Side-chain swaps in a minibinder against very short patch repair endonuclease

A methionine on the target's last helix sits in the middle of the binding site, with phenylalanines, leucines and lysines around it. The target is very short patch repair endonuclease, a bacterial DNA repair enzyme, and the binder is a helical minibinder of 91 residues. All structures and binding effects described here come from computation, and none has been measured.

Target sequence: MAKIKQKNTEPEIIVRHFLYSKGFRYRINLKSLPGSPDIVLPKYKTVIFVHGCFWHGHTCKAGHLPTSNLDYWKLKIEKNIERDRKKNEELEMQGWNVIVVWQCEVKTLKNRHQRLFTLVLEIMNNKMKTL

Starting binder: DDDEESEAQKKLAKFESKAIKLLFKFIKDVKAAGASNKEKKKKLKAKLFEQIAQVMAEIADEIDDPEEKAAFKEDANKDINEVRKLLKSAQ

Co-folded model of the target and the binder:
């Protein structure tokens, strides 16, 4: 079994522990799905990506590109963003609800509380649509 | 030292846990009512918000400090508004 270096990050662990404590059950690292989502909740037909802000091009401060070699980094991050978009599209075409949780959203206790509550609502939203 | 949550934050976590349990029960009850029973779904939705509001009021009463109570109510109402948005989009 090969481990990817960007798995089991602190943000990912925070999200997983919260969901488990609230009664959610999930699978991790399901490689049969596009993008190998960090968390998969089949009961809710939902996948969650826990993204590092720099590598995935988030608009927050942590996602800002270095000023040196800007053209190189801009192209590299733009390719990652396009790959993410395509994977999300593939998952959505298969009927998956796709949720992104950014590193900066769960890093501080204040932001973490609000984001994790809305995360639960986003998970439940897919169930609500089928009712 | 990094575990210093305010009283309002501790109470908010308690509120959120209870609200999530109510949402699980709501989903179960709506599913049991069936897809064609719109009137029952409306009644279950109204009951859910009554129960969430009651939980917020009960937890607010546990807070003695007026500034902490106000901070709790502000954040709990943000959570309630998010639930309202969720259920409006699912209609």
């Amino acid at each position: 079994m090969a481990k990817i270096k960007q798995k089991n990050t602190e943000p990912e662990i925070i999200v997983r522990h919260f969901l488990y404590s609230k009664g959610f059950r999930y699978r991790i690292n399901l490689k049969s799905l596009p993008g190998s989502p960090d968390i998969v909740l089949p009961k809710y037909k939902t996948v969650i990506f826990v993204h590092g802000c720099f590598w995935h091009g988030h608009t927050c401060k942590a996602g800002h590109l270095p000023t040196s070699n800007l053209d190189y980094w801009k192209l590299k991050i733009e390719k990652n963003i396009e790959r993410d978009r395509k994977k999300n599209e593939e998952l959505e075409m298969q009927g998956w609800n796709v949720i992104v949780v950014w590193q900066c959203e769960v890093k501080t206790l204040k932001n973490r509380h609000q984001r994790l509550f809305t995360l639960v609502l986003e998970i439940m939203n897919n169930k609500m649509k089928t009712l | 030292d990094d575990d210093e949550e305010s009283e309002a934050q501790k109470k908010l976590a308690k509120f959120e846990s209870k609200a999530i349990k109510l949402l699980f029960k709501f989903i179960k009850d709506v599913k049991a009512a069936g897809a064609s029973n719109k009137e029952k779904k409306k009644k279950l939705k109204a009951k859910l918000f009554e129960q969430i509001a009651q939980v917020m009021a009960e937890i607010a009463d546990e807070i003695d400090d007026p500034e902490e109570k106000a901070a709790f109510k502000e954040d709990a109402n943000k959570d309630i508004n998010e639930v309202r948005k969720l259920l409006k989009s699912a209609q």

Each round makes one or two swaps in the working design, the best binder so far. Round 1 makes F24S in helix 1, where binder Phe24 rests against the target's own Phe24 and Met124. Engineered into the working design, the swap loosens predicted binding. Serine only grazes Met124, and binder Lys41 loses its hydrogen bond to the backbone of target Leu131. A small polar group probably leaves this nonpolar patch uncovered.

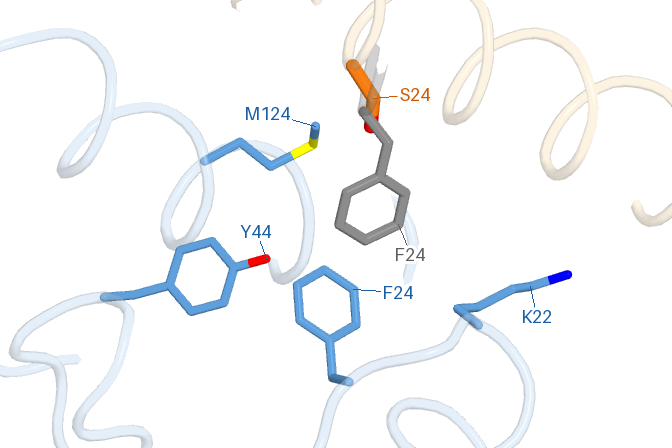
F24S is shown with the old side chain in gray, the new one in orange, and target Lys22, Phe24, Tyr44 and Met124 in blue. Throughout, dashed lines are the polar contacts of just the one model drawn; some don't hold up in repeat predictions, and the text doesn't count them.

Round 2 makes E82L in helix 3, where the glutamate lies against target Thr118. The bottom line is essentially unaffected binding in the model, and the swap is not kept. Leucine merely brushes target Thr118 and Leu121, while binder Leu87 leaves target Met128. The added hydrophobic surface apparently finds little to cover.

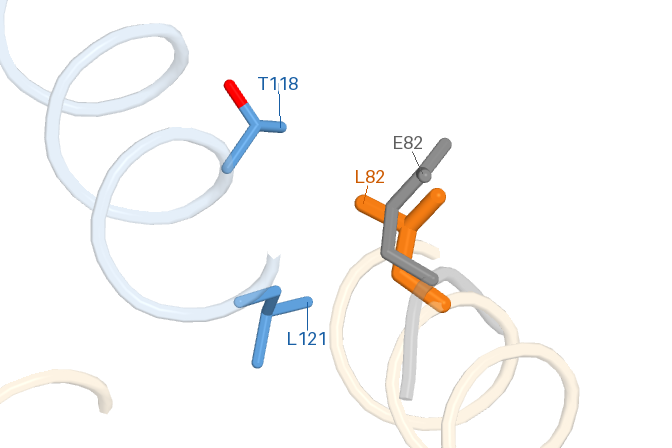
E82L is shown beside target Thr118 and Leu121.

Round 3 tries F24L, again replacing the ring that meets target Phe24 and Met124. Should it be adopted, the target is expected to be held more weakly. Leucine keeps Met124 but misses target Phe24. Binder Glu16 gains contact with target His113, but the hydrogen bond from binder Lys41 is lost. Hydrophobicity alone seems not to substitute for ring-to-ring contact.

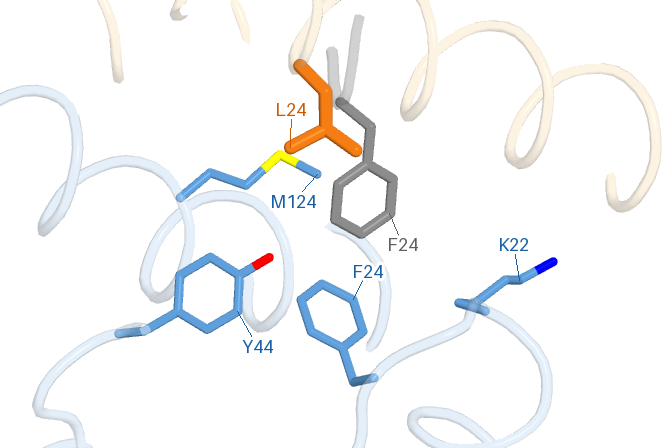
F24L is shown with target Lys22, Phe24, Tyr44 and Met124.

Round 4 pairs F24V with F26H, replacing both the ring against target Phe24 and Met124 and the ring against target Met128. Together the swaps greatly loosen predicted binding. Valine retains only Met124, histidine finds no stable partner, and binder Lys41 again loses its hydrogen bond. Reduced nonpolar contact is the likely cause, though the cost cannot be divided between the swaps.

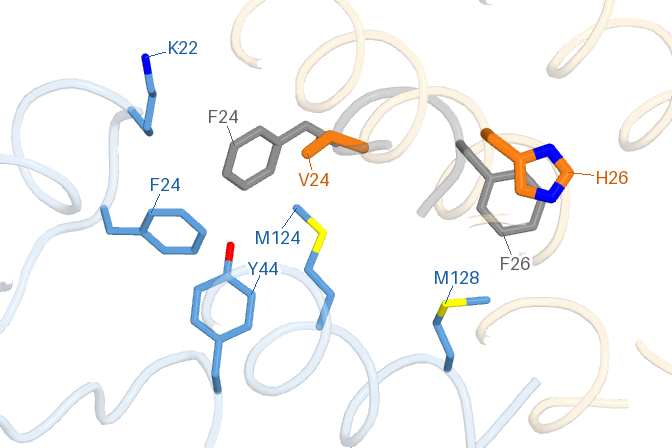
F24V and F26H are shown with target Lys22, Phe24, Tyr44, Met124 and Met128.

Round 5 makes D79K and E82N in helix 3, where the two acids touch target Phe117 and Thr118, respectively. The net result is poorer computed binding. Lysine still lies on Phe117, while asparagine only skims target Gln114, Thr118 and Leu121. The shift toward positive charge may matter, but the contacts offer no clear explanation.

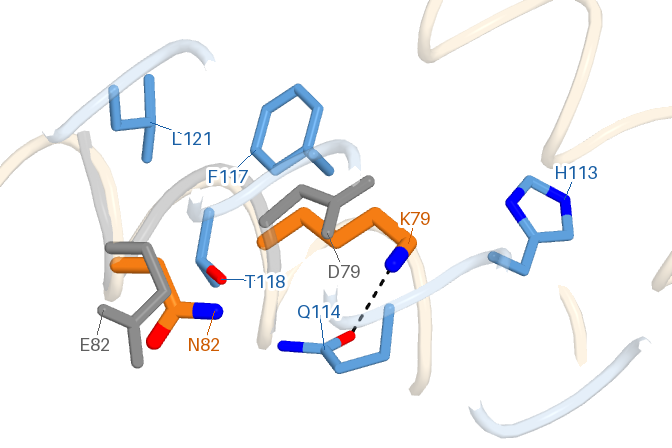
D79K and E82N are shown with target His113, Gln114, Phe117, Thr118 and Leu121.

Round 6 combines L23A and V30S in helix 1, where the leucine meets target Met124 and the valine meets target Leu131. With this pair, the model holds the target far more weakly. Alanine hardly reaches Met124, and serine makes no lasting contact. Binder Ile20 and Phe26 also let go of target Lys22 and Met128, respectively, suggesting that thinning this hydrophobic face disturbs the fit along the helix.

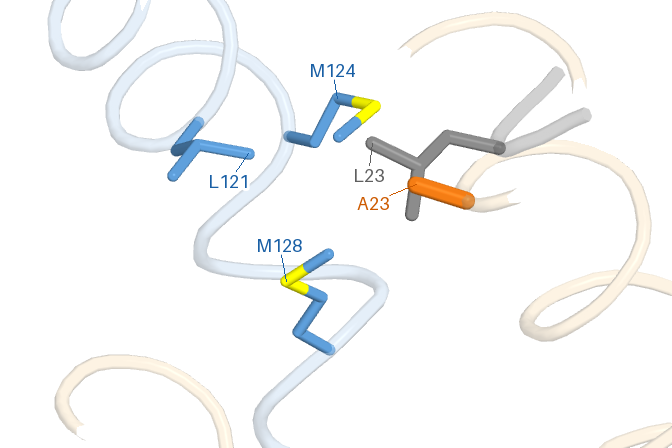
L23A is shown with target Leu121, Met124 and Met128.

Round 7 makes E16P and F26K, at helix 1 positions that touch target Phe117 and Met128, respectively. Built into the working design, they sharply loosen predicted binding. The binder can no longer be placed reliably on the target. Proline may disrupt the helix and lysine may be a poor partner for methionine, but neither effect is isolated.

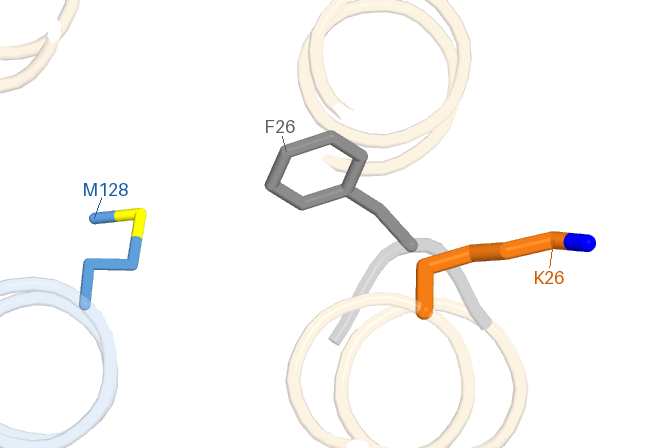
F26K is shown beside target Met128.

Round 8 makes E16D, shortening the acid that lies against target Phe117. On balance, modelled binding is about the same, and the working design keeps its glutamate. Aspartate still reaches Phe117, so the extra methylene group appears dispensable.

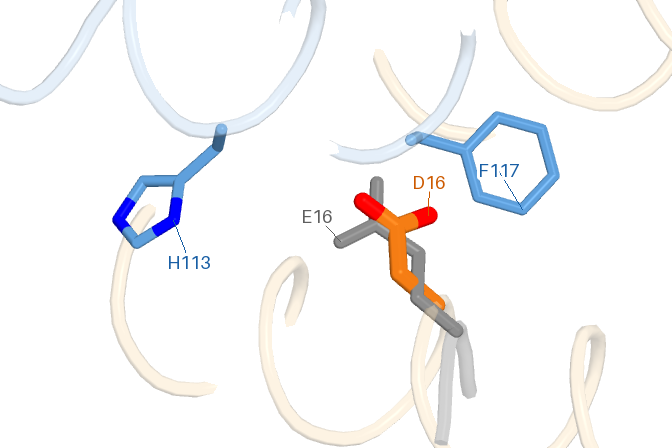
E16D is shown with target His113 and Phe117.

Round 9 tries L23W at the helix 1 leucine that rests on target Met124. Should it be adopted, the predicted hold on the target will be far weaker. Tryptophan keeps Met124 and adds target Leu121, so lost contacts do not explain the result. Its bulky ring plausibly crowds a space better fitted to leucine.

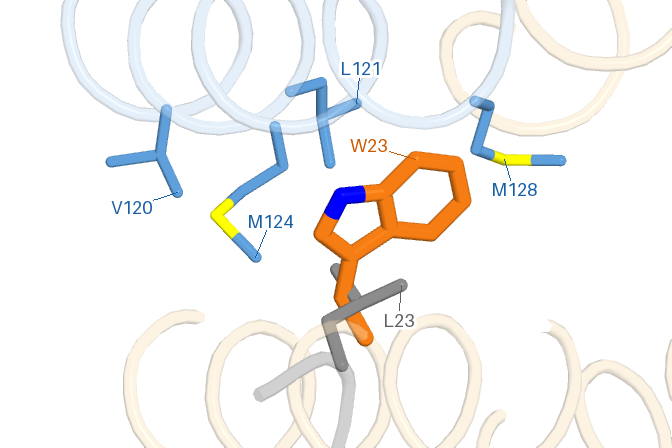
L23W is shown with target Val120, Leu121, Met124 and Met128.

Round 10 combines D2E and V83L. Binder Asp2, in the opening loop, grazes target Leu109, while Val83 in helix 3 sits against target Phe117 and Leu121. The pair loosens computed binding. The glutamate has no stable contact, and the leucine keeps Leu121 but loses Phe117. Compact valine may fit here better, although neither swap is tested alone.

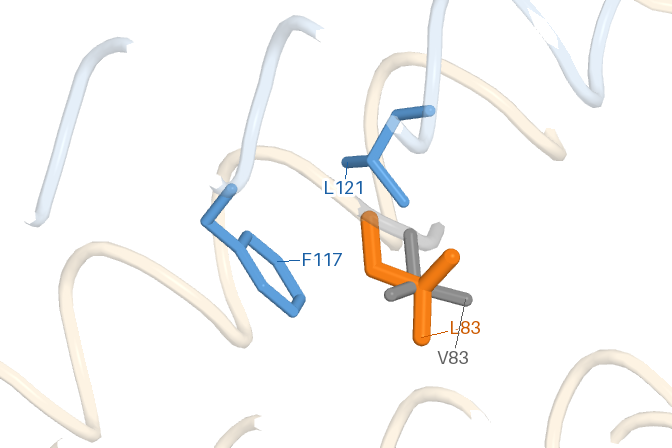
V83L is shown with target Phe117 and Leu121.

Round 11 makes I20L and I27L in helix 1. Ile20 touches target Lys22, Phe117 and Val120, and Ile27 touches target Met124, Lys127 and Met128. The bottom line is poorer predicted binding. Leu20 loses Lys22, Leu27 retains only Met128, and binder Leu23 and Phe26 come away from the target methionines. New contacts from binder Glu5, Gln9 and Glu16 to target Leu109, Lys110 and His113 do not compensate. Since leucine and isoleucine are isomers, side-chain shape is the likely cause.

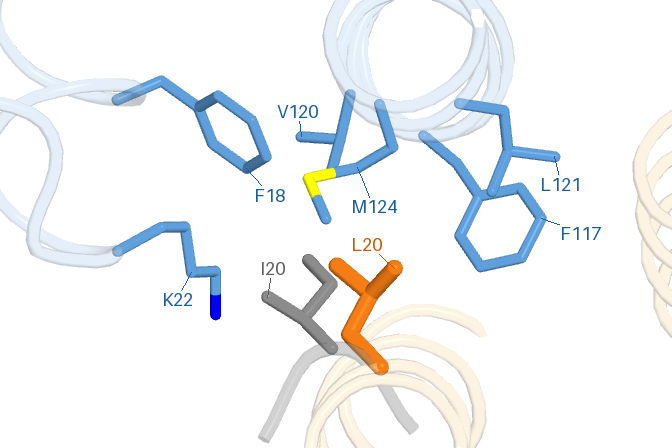
I20L is shown with target Phe18, Lys22, Phe117, Val120, Leu121 and Met124.

Round 12 makes I20P, replacing the isoleucine seated among target Lys22, Phe117 and Val120. With it, the target is expected to be held much more weakly. No dependable bound arrangement emerges. Proline lacks the backbone NH that a helix uses for hydrogen bonding, so it probably distorts helix 1 as well as removing nonpolar bulk.

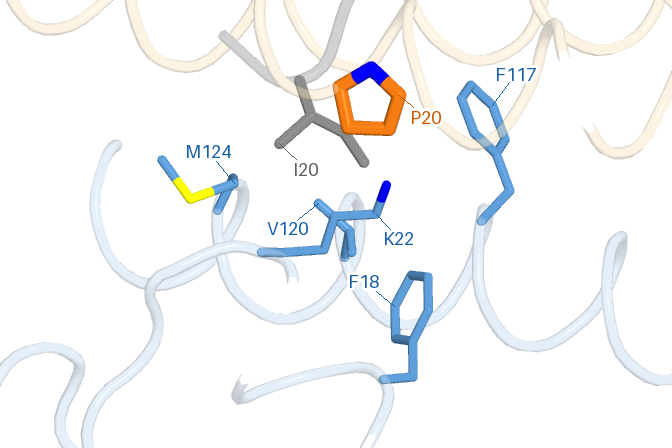
I20P is shown with target Phe18, Lys22, Phe117, Val120 and Met124.

Round 13 makes I27M, where the isoleucine meets target Met124, Lys127 and Met128. Engineered into the working design, the swap tightens predicted binding and is carried forward. Methionine keeps those partners and reaches target Leu131, while binder Lys31 no longer lies near the like-charged target Lys127. A long, flexible side chain may follow this surface better than branched isoleucine or leucine.

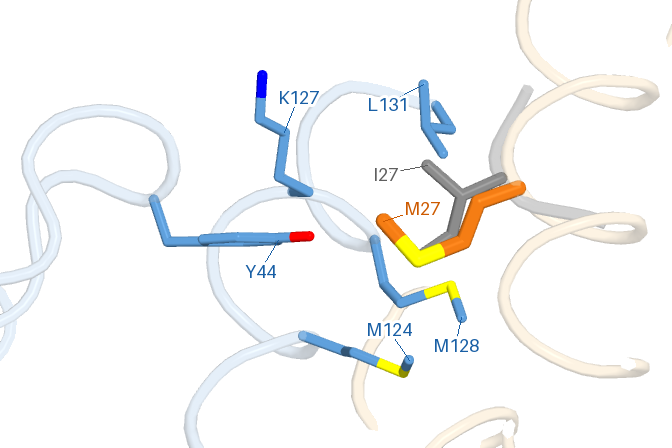
I27M is shown with target Tyr44, Met124, Lys127, Met128 and Leu131.

Round 14 makes L86A in helix 3, where the leucine touches target Leu121, Asn125 and Met128. The net result is little change in modelled binding, and the swap is not kept. Alanine retains only Leu121, suggesting that the other contacts contribute little. Binder Met27 also loses target Leu131, so that contact alone may not explain the benefit of I27M.

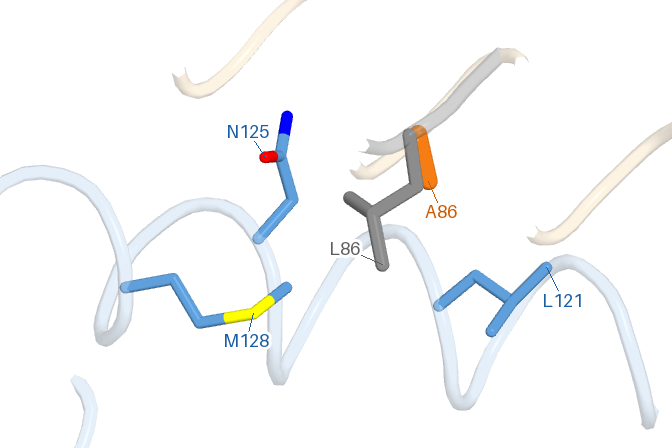
L86A is shown with target Leu121, Asn125 and Met128.

Round 15 tries I20D at the position facing target Lys22, Phe117 and Val120. Should it be adopted, the target is predicted to be held far more weakly. The binder shifts to a different pose, with aspartate against target Gly52, Phe54 and Trp55 and hydrogen-bonded to the backbone of the latter two. The move probably reflects the cost of burying a charge in the original, largely nonpolar site.

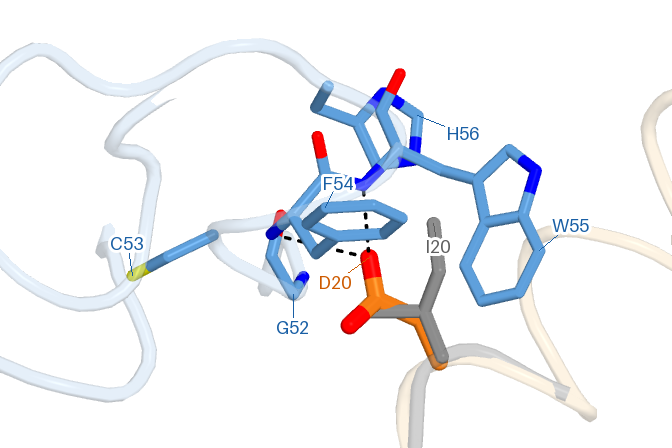
I20D is shown with the old binder laid onto the new pose, beside target Gly52, Cys53, Phe54, Trp55 and His56.

Round 16 makes I20Q, placing a neutral amide where isoleucine meets target Lys22, Phe117 and Val120. The swap greatly loosens computed binding, and the binder's placement becomes uncertain. Even without a charge, a polar group seems ill suited to this spot.

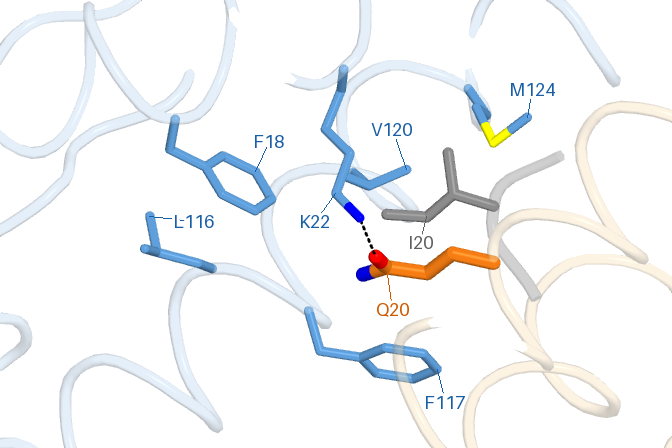
I20Q is shown with target Phe18, Lys22, Leu116, Phe117, Val120 and Met124.

Round 17 combines F24S and V83F, replacing the ring against target Phe24 and Met124 and the valine against target Phe117 and Leu121. The bottom line is much poorer predicted binding, with no trustworthy pose. F24S alone costs less in round 1, hinting that bulk at position 83 adds to the damage, although the working design has since changed.

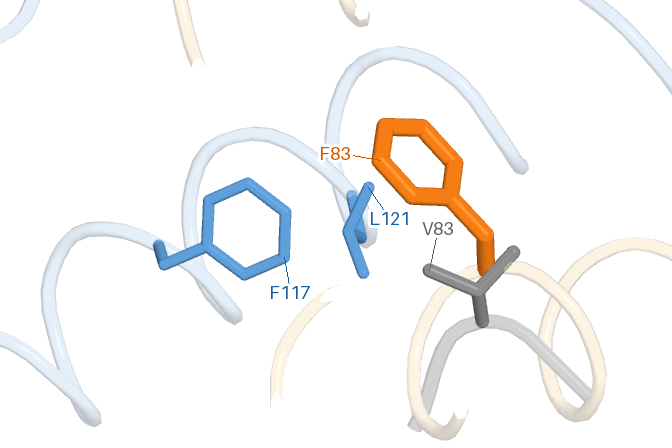
V83F is shown with target Phe117 and Leu121.

Round 18 pairs F24H with A90Y. Binder Phe24 rests on target Phe24 and Met124, while Ala90, in the loop after helix 3, just brushes target Met128. With both swaps, the model holds the target more tightly, and both are kept. Histidine preserves the old ring's contacts and adds a hydrogen bond to the backbone of target Lys22. Tyrosine lies against target Met128 and Leu131 and hydrogen-bonds to the Leu131 backbone. Each may help by combining a flat ring with a polar group, but neither can be credited separately.

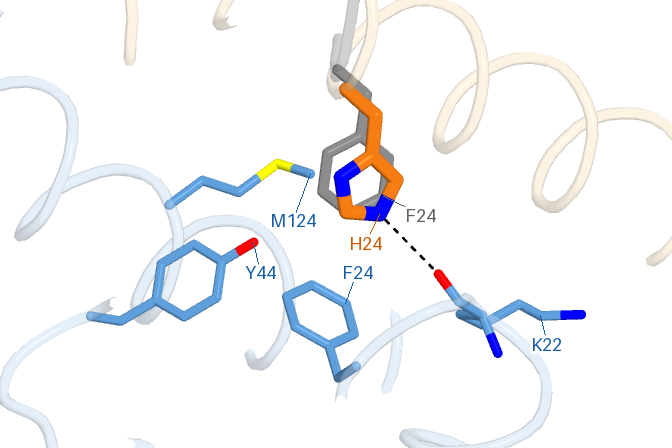
F24H is shown with target Lys22, Phe24, Tyr44 and Met124.

The best design overall carries F24H, I27M and A90Y. It is predicted to bind far better than the starting binder, and its interface is modelled with confidence.

Final binder: DDDEESEAQKKLAKFESKAIKLLHKFMKDVKAAGASNKEKKKKLKAKLFEQIAQVMAEIADEIDDPEEKAAFKEDANKDINEVRKLLKSYQ

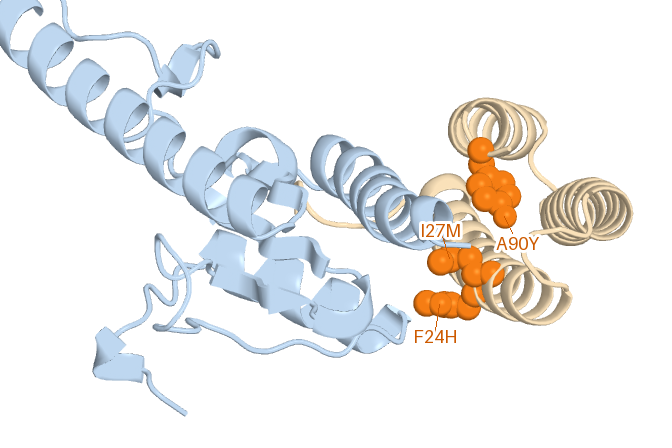
The whole final complex is shown with the target in pale blue, the binder in pale orange, and the side chains that differ from the start as orange spheres.

The predictions favor a binder that lays a closely fitted hydrophobic face along the target from Phe117 through Met124 and Met128 to Leu131. Binder helix 1 carries most of this interface. It does best with isoleucine at position 20, a medium-sized leucine at 23, an aromatic ring at 24 that reaches target Phe24, and a flexible methionine at 27. Binder Phe26, Val30 and Val83 appear worth keeping, though the evidence comes only from paired swaps. Histidine at 24 and tyrosine at 90 are favored together, both offering hydrogen bonds to the target backbone.

Binder positions 16, 82 and 86 tolerate aspartate, leucine and alanine, respectively, without clear gain. The predictions argue against proline in helix 1, polar or charged side chains at 20, loss of the ring at 24, tryptophan at 23, and replacing the acids at 79 and 82 with lysine and asparagine. Across this surface, matching shape appears to matter more than adding hydrophobic bulk.